The target was a DUF6891 domain-containing protein from Corynebacterium.

Target sequence: MNDQTTEKAQHLIDSGEIDDVLDELGQRILNGAIVELEEATEHLVEQLLNSRLDCRDTRGSVTDVSEVLARHVWGNCERTARRWADQTTDADRLLAAFAALRDAGIVSGMFTNWRAMDIPPESRGAVLIRRDEWQDLSFLRRRRLPVSFAGVTEDEAEIGLELTRAFREAGLAASAPNHGKVTVRVLWKWHVPELANA

Starting minibinder sequence: MSTEEKEALEKIYSLMMKFVNNSDPDKKQKLLVEVLEIMKDFFPPEQVDKLYEGIKDKDNLDDVSDEILELLDPYEEQ

Predicted starting complex, target first:
Amino acid sequence: MNDQTTEKAQHLIDSGEIDDVLDELGQRILNGAIVELEEATEHLVEQLLNSRLDCRDTRGSVTDVSEVLARHVWGNCERTARRWADQTTDADRLLAAFAALRDAGIVSGMFTNWRAMDIPPESRGAVLIRRDEWQDLSFLRRRRLPVSFAGVTEDEAEIGLELTRAFREAGLAASAPNHGKVTVRVLWKWHVPELANA
Amino acid sequence: MSTEEKEALEKIYSLMMKFVNNSDPDKKQKLLVEVLEIMKDFFPPEQVDKLYEGIKDKDNLDDVSDEILELLDPYEEQ
């Protein structure tokens, strides 16, 4: 039973039949869009059920194979991310800039949208990376990341200038504010947790 | 960049993601050969030849992949 599941998963890996699905999962793990193994497994379940169309397999049997596949992809991502385990990355720099902004009374973070963000009314302003913008980030190629900002108790223009300054002081290549956004150029190297803690 | 260069870069990055997700050294080597074949049209021959020499040792594949990514990064810059 477990041997059949492992053999089926290994065949899919070796044949290359689902390489596009595995590659897409790997990208999401390596950019931090998927941060837990259970998420990775569910991602594969949905992709394999959708891509096969005839759906002869049960969700249970697809889940078993997907767990093996997710562990395989996660292991490759973990090994890749070890190349920057000891580096300060652009992802680290951006998170440090957000911490500095929050210390200065500007609410900062990565959220689906503005509604998902808790903005205390006494905040100076707010800074948001939309999750759908984040999902395109890659360690393979430098990307432009638009970061949204808004004023709360302070003028929006002042918050935008402070966002640019915070990014530049953290070592990021950030634009001047433009139409409610600051764009930063990043090579997105995410620190991937080891599977032993999953 | 031309349309042809953009298409080539997208194909290279797709192959590099497949490389990252593969644990079989033989398949990884073949993927980098495909990448280098595309790069021949856009990079100086001596740079590409050096990379070909590097991938002959399967223990160097990850290091050569990093060299490839370093070459590609400034190529995309305006």
């Amino acid at each position: 039973m477990n041997d059949q599941t492992t053999e089926k998963a290994q065949h899919l890996i070796d044949s290359g039949e689902i390489d596009d699905v595995l590659d897409e999962l790997g990208q999401r793990i390596l950019n931090g869009a998927i941060v837990e193994l259970e998420e990775a497994t569910e991602h594969l379940v949905e992709q394999l059920l959708n891509s096969r169309l005839d759906c002869r397999d049960t969700r249970g049997s697809v889940t078993d194979v997907s767990e093996v596949l997710a562990r395989h992809v996660w292991g490759n991502c973990e090994r890749t991310a070890r190349r920057w385990a000891d580096q300060t990355t652009d992802a680290d720099r951006l998170l440090a800039a957000f911490a500095a902004l929050r210390d200065a009374g500007i609410v900062s973070g990565m959220f689906t949208n503005w509604r998902a963000m808790d903005i205390p009314p006494e905040s100076r302003g707010a800074v948001l990376i939309r999750r759908d913008e984040w999902q395109d980030l890659s360690f393979l190629r430098r990307r432009r990341l638009p970061v949204s900002f808004a004023g709360v108790t302070e003028d929006e223009a002042e918050i935008g200038l402070e966002l640019t300054r915070a990014f530049r002081e953290a070592g990021l290549a950030a634009s001047a504010p433009n139409h409610g956004k600051v764009t930063v150029r990043v090579l997105w190297k995410w620190h991937v947790p080891e599977l032993a803690n999953a | 960049m031309s349309t042809e260069e953009k298409e080539a870069l997208e194909k290279i990055y797709s192959l590099m993601m497949k490389f990252v997700n593969n644990s079989d050294p033989d398949k990884k080597q073949k993927l980098l050969v495909e990448v280098l074949e595309i790069m021949k049209d856009f990079f100086p021959p001596e740079q590409v030849d050096k990379l070909y020499e590097g991938i002959k040792d399967k223990d160097n594949l990850d290091d050569v992949s990093d060299e490839i990514l370093e070459l590609l990064d400034p190529y995309e810059e305006q």

Nothing was measured in a laboratory: all structures were predicted, and each effect was judged from the modelled interface.

The first mutant, with binder edits Lys18Arg and Lys28Arg, far outperformed the starting design in silico. In helix 1, Lys18 had formed salt bridges with target Asp20 and Asp23; arginine kept both, added Asp19 and packed against Asp19 and Asp23. Its broad guanidinium group probably suited this acidic cluster. Arg28, in helix 2, merely approached the like-charged target Arg79, although neither edit was tested alone. This mutant became the parent, the design on which further edits were made.

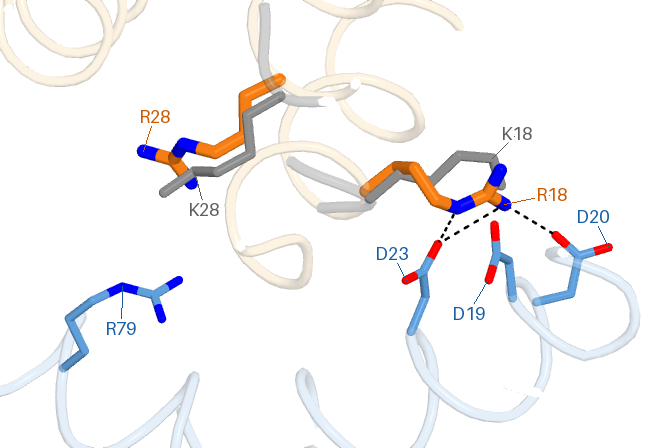
Lys18Arg and Lys28Arg, with old side chains in gray, new ones in orange, and target Asp19, Asp20, Asp23 and Arg79 in blue. Only one of the repeated predictions is pictured each time, with dashes for its possible hydrogen bonds; only those that persist from model to model count as bonds in the text.

Glu10Lys with Asp73Asn gave weaker predicted binding, and the parent was kept. Binder Glu10 in helix 1 and Asp73 in the C-terminal loop had paired with target Arg141 and Arg142, respectively. Neither replacement held a lasting contact, suggesting that this basic target loop favored acidic partners.

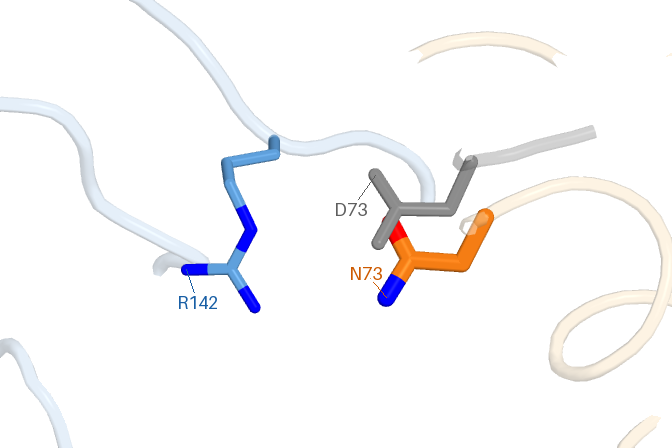
Asp73Asn beside target Arg142.

For Arg18Trp with Asp73Leu, predicted affinity was far lower than the parent's. The mutant could not be placed reliably on the target, so its contacts were unknown. Both edits swapped a charge for a hydrophobic group, presumably forfeiting the salt bridges to the target's aspartate cluster and Arg142.

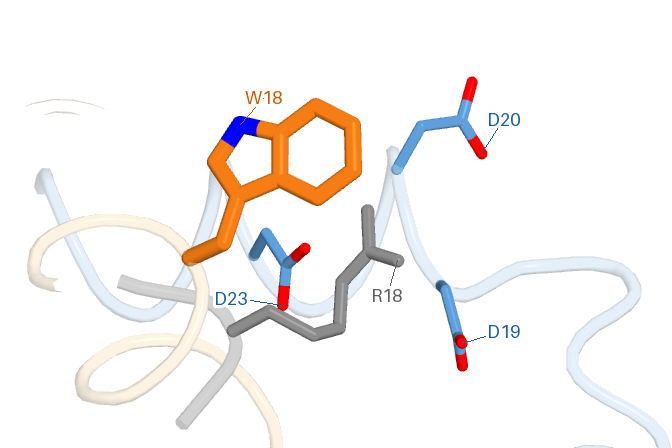
Arg18Trp with target Asp19, Asp20 and Asp23.

The mutant carrying Asn21Thr and Asp73Glu underperformed the parent in silico by a wide margin. Binder Asn21, in helix 1, had hydrogen-bonded to the backbone of target Leu22; the shorter threonine bonded to target Asp23 instead, and binder Arg18 lost its bridge to target Asp20. Glu73 kept its charge but let go of target Arg142. Side-chain geometry may therefore have mattered at either site.

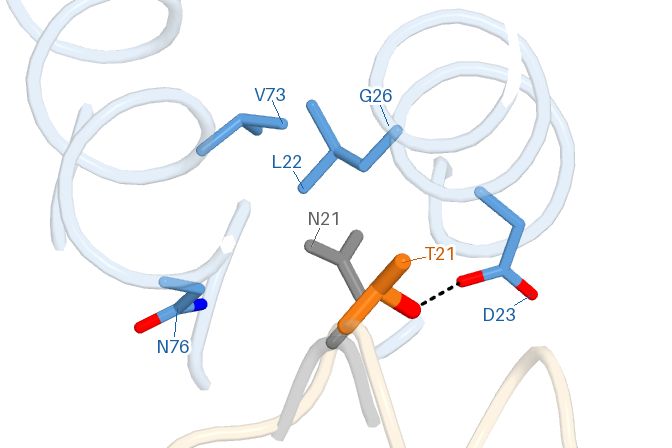
Asn21Thr among target Leu22, Asp23, Gly26, Val73 and Asn76.

Combining Arg18Gly and Val20Met in helix 1 weakened predicted binding. Glycine gave up the salt bridges to the target's aspartates and may also have loosened the helix. Val20 had rested against target Thr80 and Phe139, whereas methionine lay against Phe139 and Leu140. Any benefit from that repacking was apparently too small to compensate.

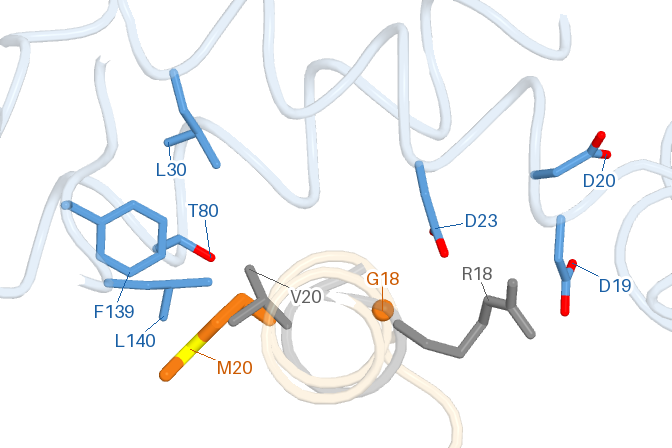
Val20Met and Arg18Gly with target Asp19, Asp20, Asp23, Thr80, Phe139 and Leu140.

Predicted binding was much weaker with Arg18Lys and Asp66Glu. Lysine still paired with target Asp20 and Asp23 but lacked arginine's packing and its reach to Asp19. In binder helix 4, Glu66 preserved the salt bridge to target Arg83. The contacts thus suggested that position 18 needed more than a positive charge, though a cost from Glu66 could not be excluded.

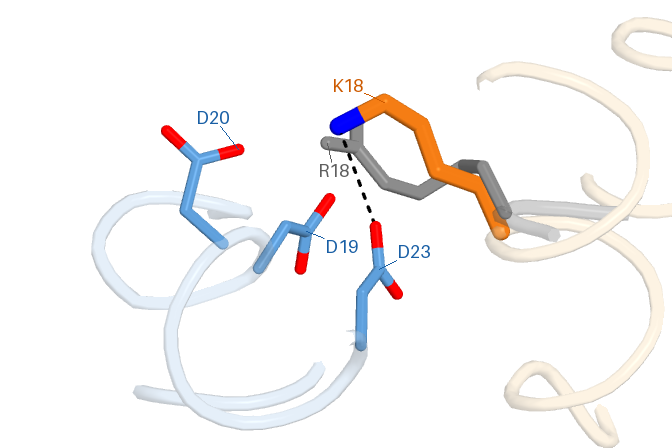
Arg18Lys facing target Asp19, Asp20 and Asp23.

Ser14Lys with Val20Thr gave higher predicted affinity, and both helix 1 edits passed into the parent. Ser14 had lacked a stable partner, while lysine reached target Asp20, joining binder Arg18 at the acidic cluster. Threonine, similar in shape to valine, retained the packing against target Thr80 and Phe139 and the backbone hydrogen bond to Arg79. The added salt bridge was the likelier explanation, but it was not tested separately.

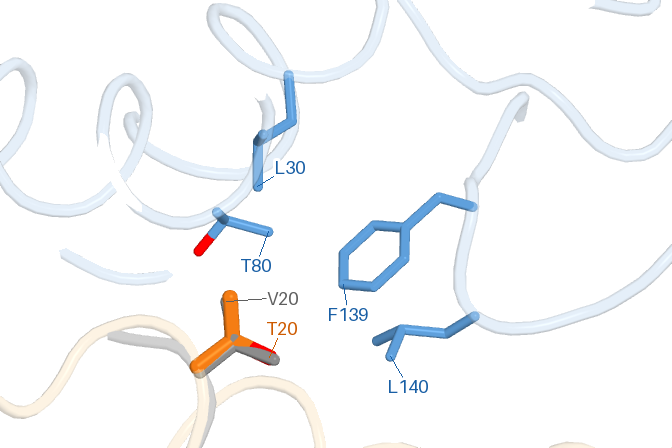
Val20Thr near target Leu30, Thr80, Phe139 and Leu140.

Against this parent, Lys14His with Asp62Glu underperformed in silico. Histidine, shorter than lysine and mostly neutral, only grazed target Asp20. In helix 4, Asp62 had engaged target Arg83 through packing, a backbone hydrogen bond and a salt bridge; glutamate bridged to both Arg79 and Arg83 but lost the other interactions. Either change could have contributed.

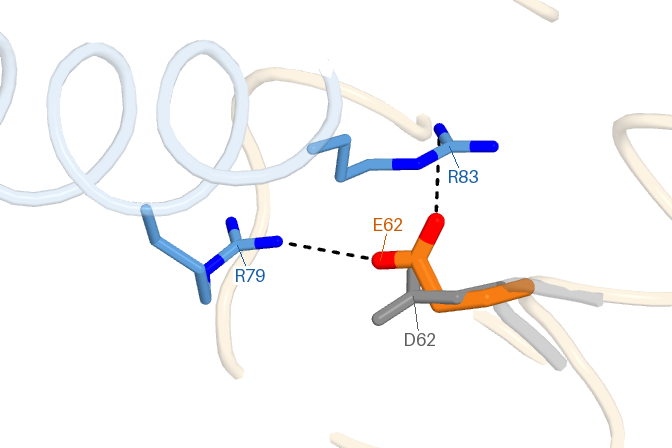
Asp62Glu with target Arg79 and Arg83.

Lys14Arg and Asn21Phe together lowered predicted affinity. Arg14 did not maintain the bridge to target Asp20, despite its charge. Phe21 packed against target Asp23, Gly26, Leu30 and Cys77, but its ring could not reproduce asparagine's hydrogen bonds to Asp23 and the Leu22 backbone. The extra packing seemingly did not repay the lost polar contacts.

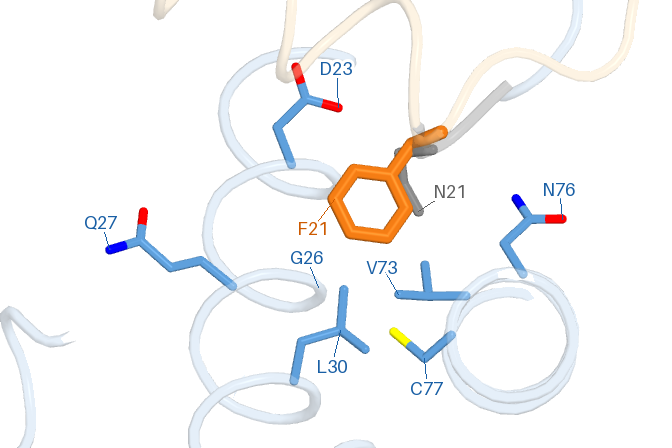
Asn21Phe among target Asp23, Gly26, Leu30, Asn76 and Cys77.

With the loop edits Ser23Asp and Tyr75Lys, predicted binding was stronger, and the mutant became the parent. Direct contacts did not explain this: binder residue 23 still only brushed target His72, Asn76 and Arg79, and Lys75 scarcely reached target Arg142. The effect may have been indirect, since binder Asp73 gained packing against target Arg141 and backbone hydrogen bonds with Arg142. Meanwhile, binder Met16 and Glu76 lost their contacts with target Leu140 and Arg141, respectively.

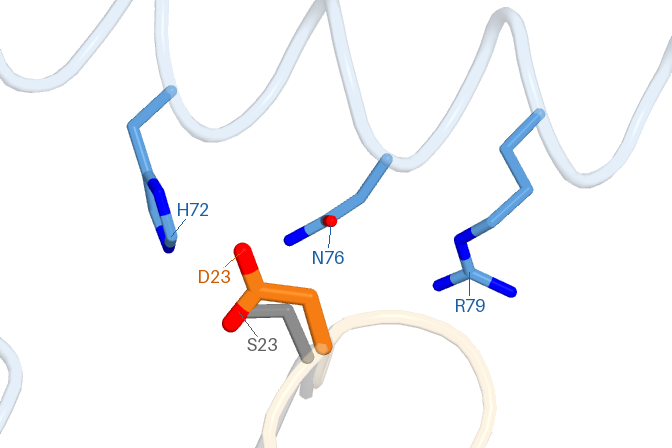
Ser23Asp near target His72, Asn76 and Arg79.

Binder edits Tyr13Gln and Asp23His produced far lower predicted affinity. In helix 1, Tyr13 had lain against target Leu140 and Arg141; glutamine kept only Arg141, which itself lost contacts with binder Glu10 and Asp73. Position 23 remained peripheral. The aromatic ring therefore probably helped seat the binder on this target loop, although the histidine may have shared the cost.

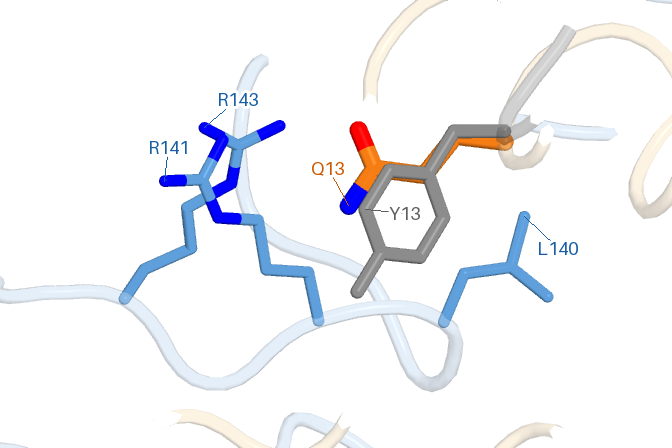
Tyr13Gln beside target Leu140, Arg141 and Arg143.

The Glu10Gly and Asn21Ile mutant underperformed the parent in silico. Glycine removed the salt bridge to target Arg141. Isoleucine packed against target Leu22 and Asp23 where asparagine had hydrogen-bonded to them, while the main-chain bond to target Asn76 survived. As with phenylalanine, nonpolar contact may have been an incomplete substitute for the amide.

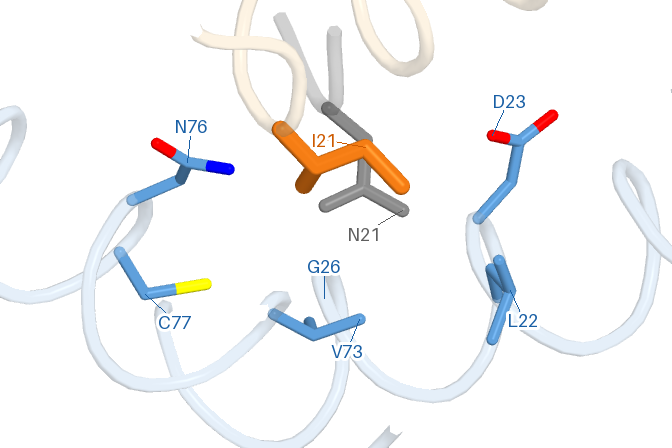
Asn21Ile among target Leu22, Asp23, Gly26, Val73, Asn76 and Cys77.

Weaker predicted binding followed Lys14Gln and Met17Ala. Neutral glutamine lost the pairing with target Asp20. Met17, in helix 1, had stretched between Asp23 and Gly26 on a target helix and Leu140 on the target loop, whereas alanine made only glancing contact with Leu140. The truncation probably left a gap between these surfaces.

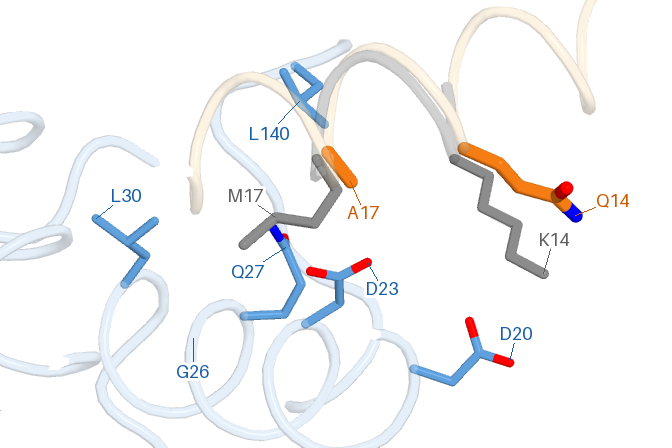
Met17Ala and Lys14Gln with target Asp20, Asp23, Gly26, Gln27, Leu30 and Leu140.

Met17His with Lys75Asp had lower predicted affinity than the parent. Histidine hydrogen-bonded to the backbone of target Asp23 and packed against Asp23 and Gln27, but left Gly26 and Leu140. Binder Arg18 and Asn21 also lost contacts with target Asp23. Asp75 gained a salt bridge to target Arg142, which apparently could not offset the loss of methionine's flexible, nonpolar fit.

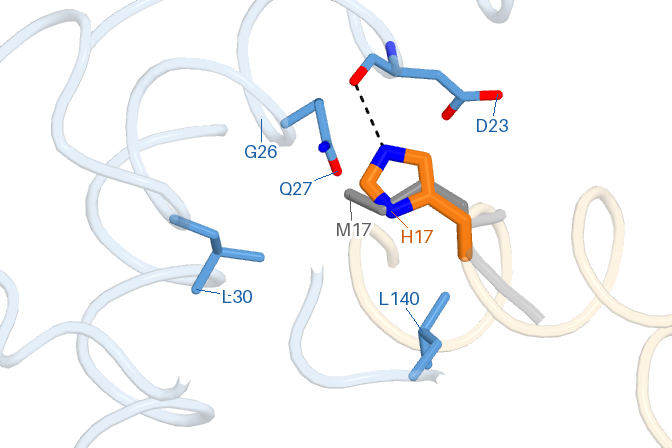
Met17His near target Asp23, Gly26, Gln27, Leu30 and Leu140.

Introducing Glu10Trp and Lys75Tyr made predicted binding weaker. Neither aromatic residue settled against the target, and the bridge from position 10 to target Arg141 disappeared. Binder Asp73 lost the packing and backbone bonds it had gained when Lys75 arrived, supporting an indirect role for that lysine. Binder Glu76 and Glu77 paired with target Arg141 and Arg185, respectively, without rescuing the mutant.

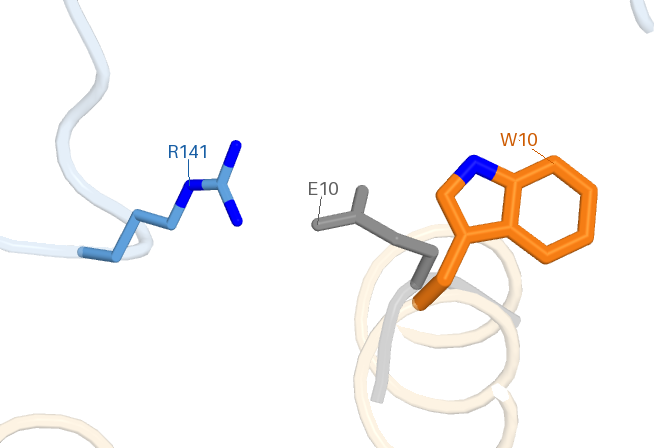
Glu10Trp beside target Arg141.

In helix 4, Asp62Glu with Ser65Asp underperformed the parent in silico. Asp65 formed a salt bridge with target Arg83, which serine had hardly reached, but Glu62 lost the packing and backbone hydrogen bond to that same arginine. The close fit of Asp62 may have been worth more than an added charge nearby.

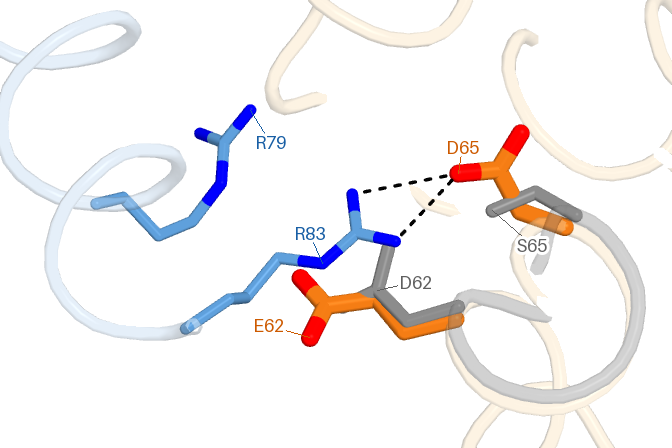
Asp62Glu and Ser65Asp with target Arg79 and Arg83.

Asn21Trp with Asn22Tyr left predicted affinity essentially unchanged, and the parent was retained. Tryptophan lost the bond to the target Leu22 backbone but packed against Asp19, Leu22, His72 and Val73. Unlike phenylalanine or isoleucine, it could also donate a hydrogen bond to target Asp23. In the adjoining binder loop, Tyr22 traded a backbone bond to target Arg79 for a hydrogen bond to Asp19. Gains and losses appeared to balance.

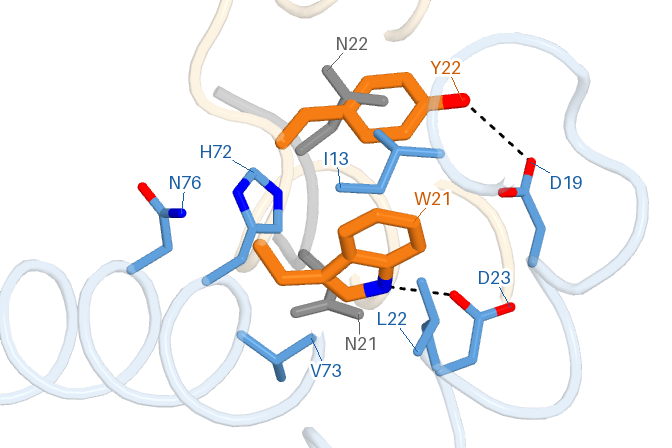
Asn21Trp and Asn22Tyr among target Ile13, Asp19, Leu22, Asp23, His72, Val73 and Asn76.

For Arg28Asp with Asp66Glu, predicted binding was weaker. Asp28 removed the like-charge encounter with target Arg79 but found no partner, while Glu66 this time lost the salt bridge to target Arg83. Any relief of repulsion was seemingly outweighed, perhaps by that lost bridge.

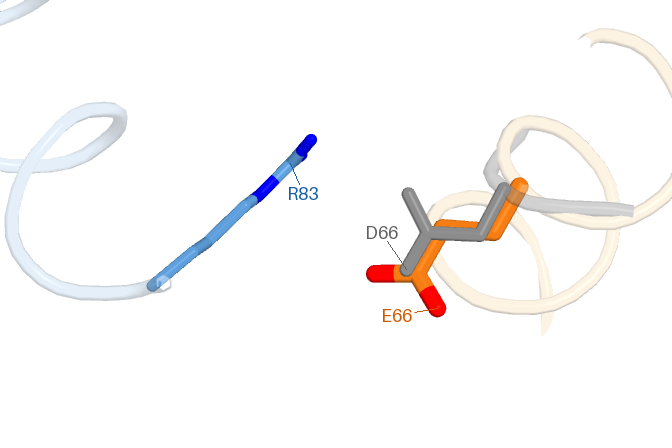
Asp66Glu beside target Arg83.

The best design overall carried Ser14Lys, Lys18Arg, Val20Thr, Ser23Asp, Lys28Arg and Tyr75Lys. Its interface was modelled with confidence, and its predicted binding was far stronger than that of the starting design.

Final sequence: MSTEEKEALEKIYKLMMRFTNNDDPDKRQKLLVEVLEIMKDFFPPEQVDKLYEGIKDKDNLDDVSDEILELLDPKEEQ

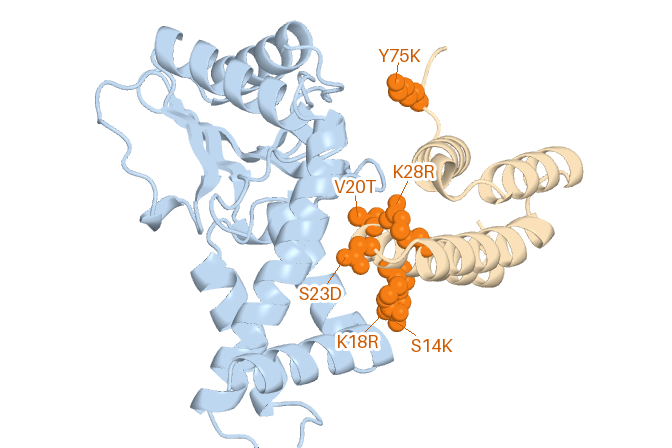
The final complex, with the target in pale blue, the binder in pale orange and side chains differing from the start as orange spheres.

The predictions favored a binder that matched the target's oppositely charged regions, although paired edits made each residue's role an inference. The target's Asp19, Asp20 and Asp23 were best met by arginine at binder position 18 and lysine at 14. Its basic residues favored acids: binder Glu10 for target Arg141, Asp73 for Arg142, and Asp62 and Asp66 for Arg83. Between these regions, the preferred binder placed aromatic Tyr13 and flexible, nonpolar Met17 against target Leu140, with a small branched residue at position 20 against target Thr80 and Phe139. Binder position 21 favored asparagine's hydrogen bonds, with tryptophan tolerated alongside Tyr22.

The predictions disfavored removing or reversing the paired charges, shrinking binder residues 13 or 17, and placing threonine or a purely nonpolar side chain at 21. Even charge-preserving swaps appeared in mutants with lower predicted affinity, including lysine at 18, arginine at 14 and glutamate at 62, 66 or 73, suggesting that this target selected for side-chain length and shape as well as charge.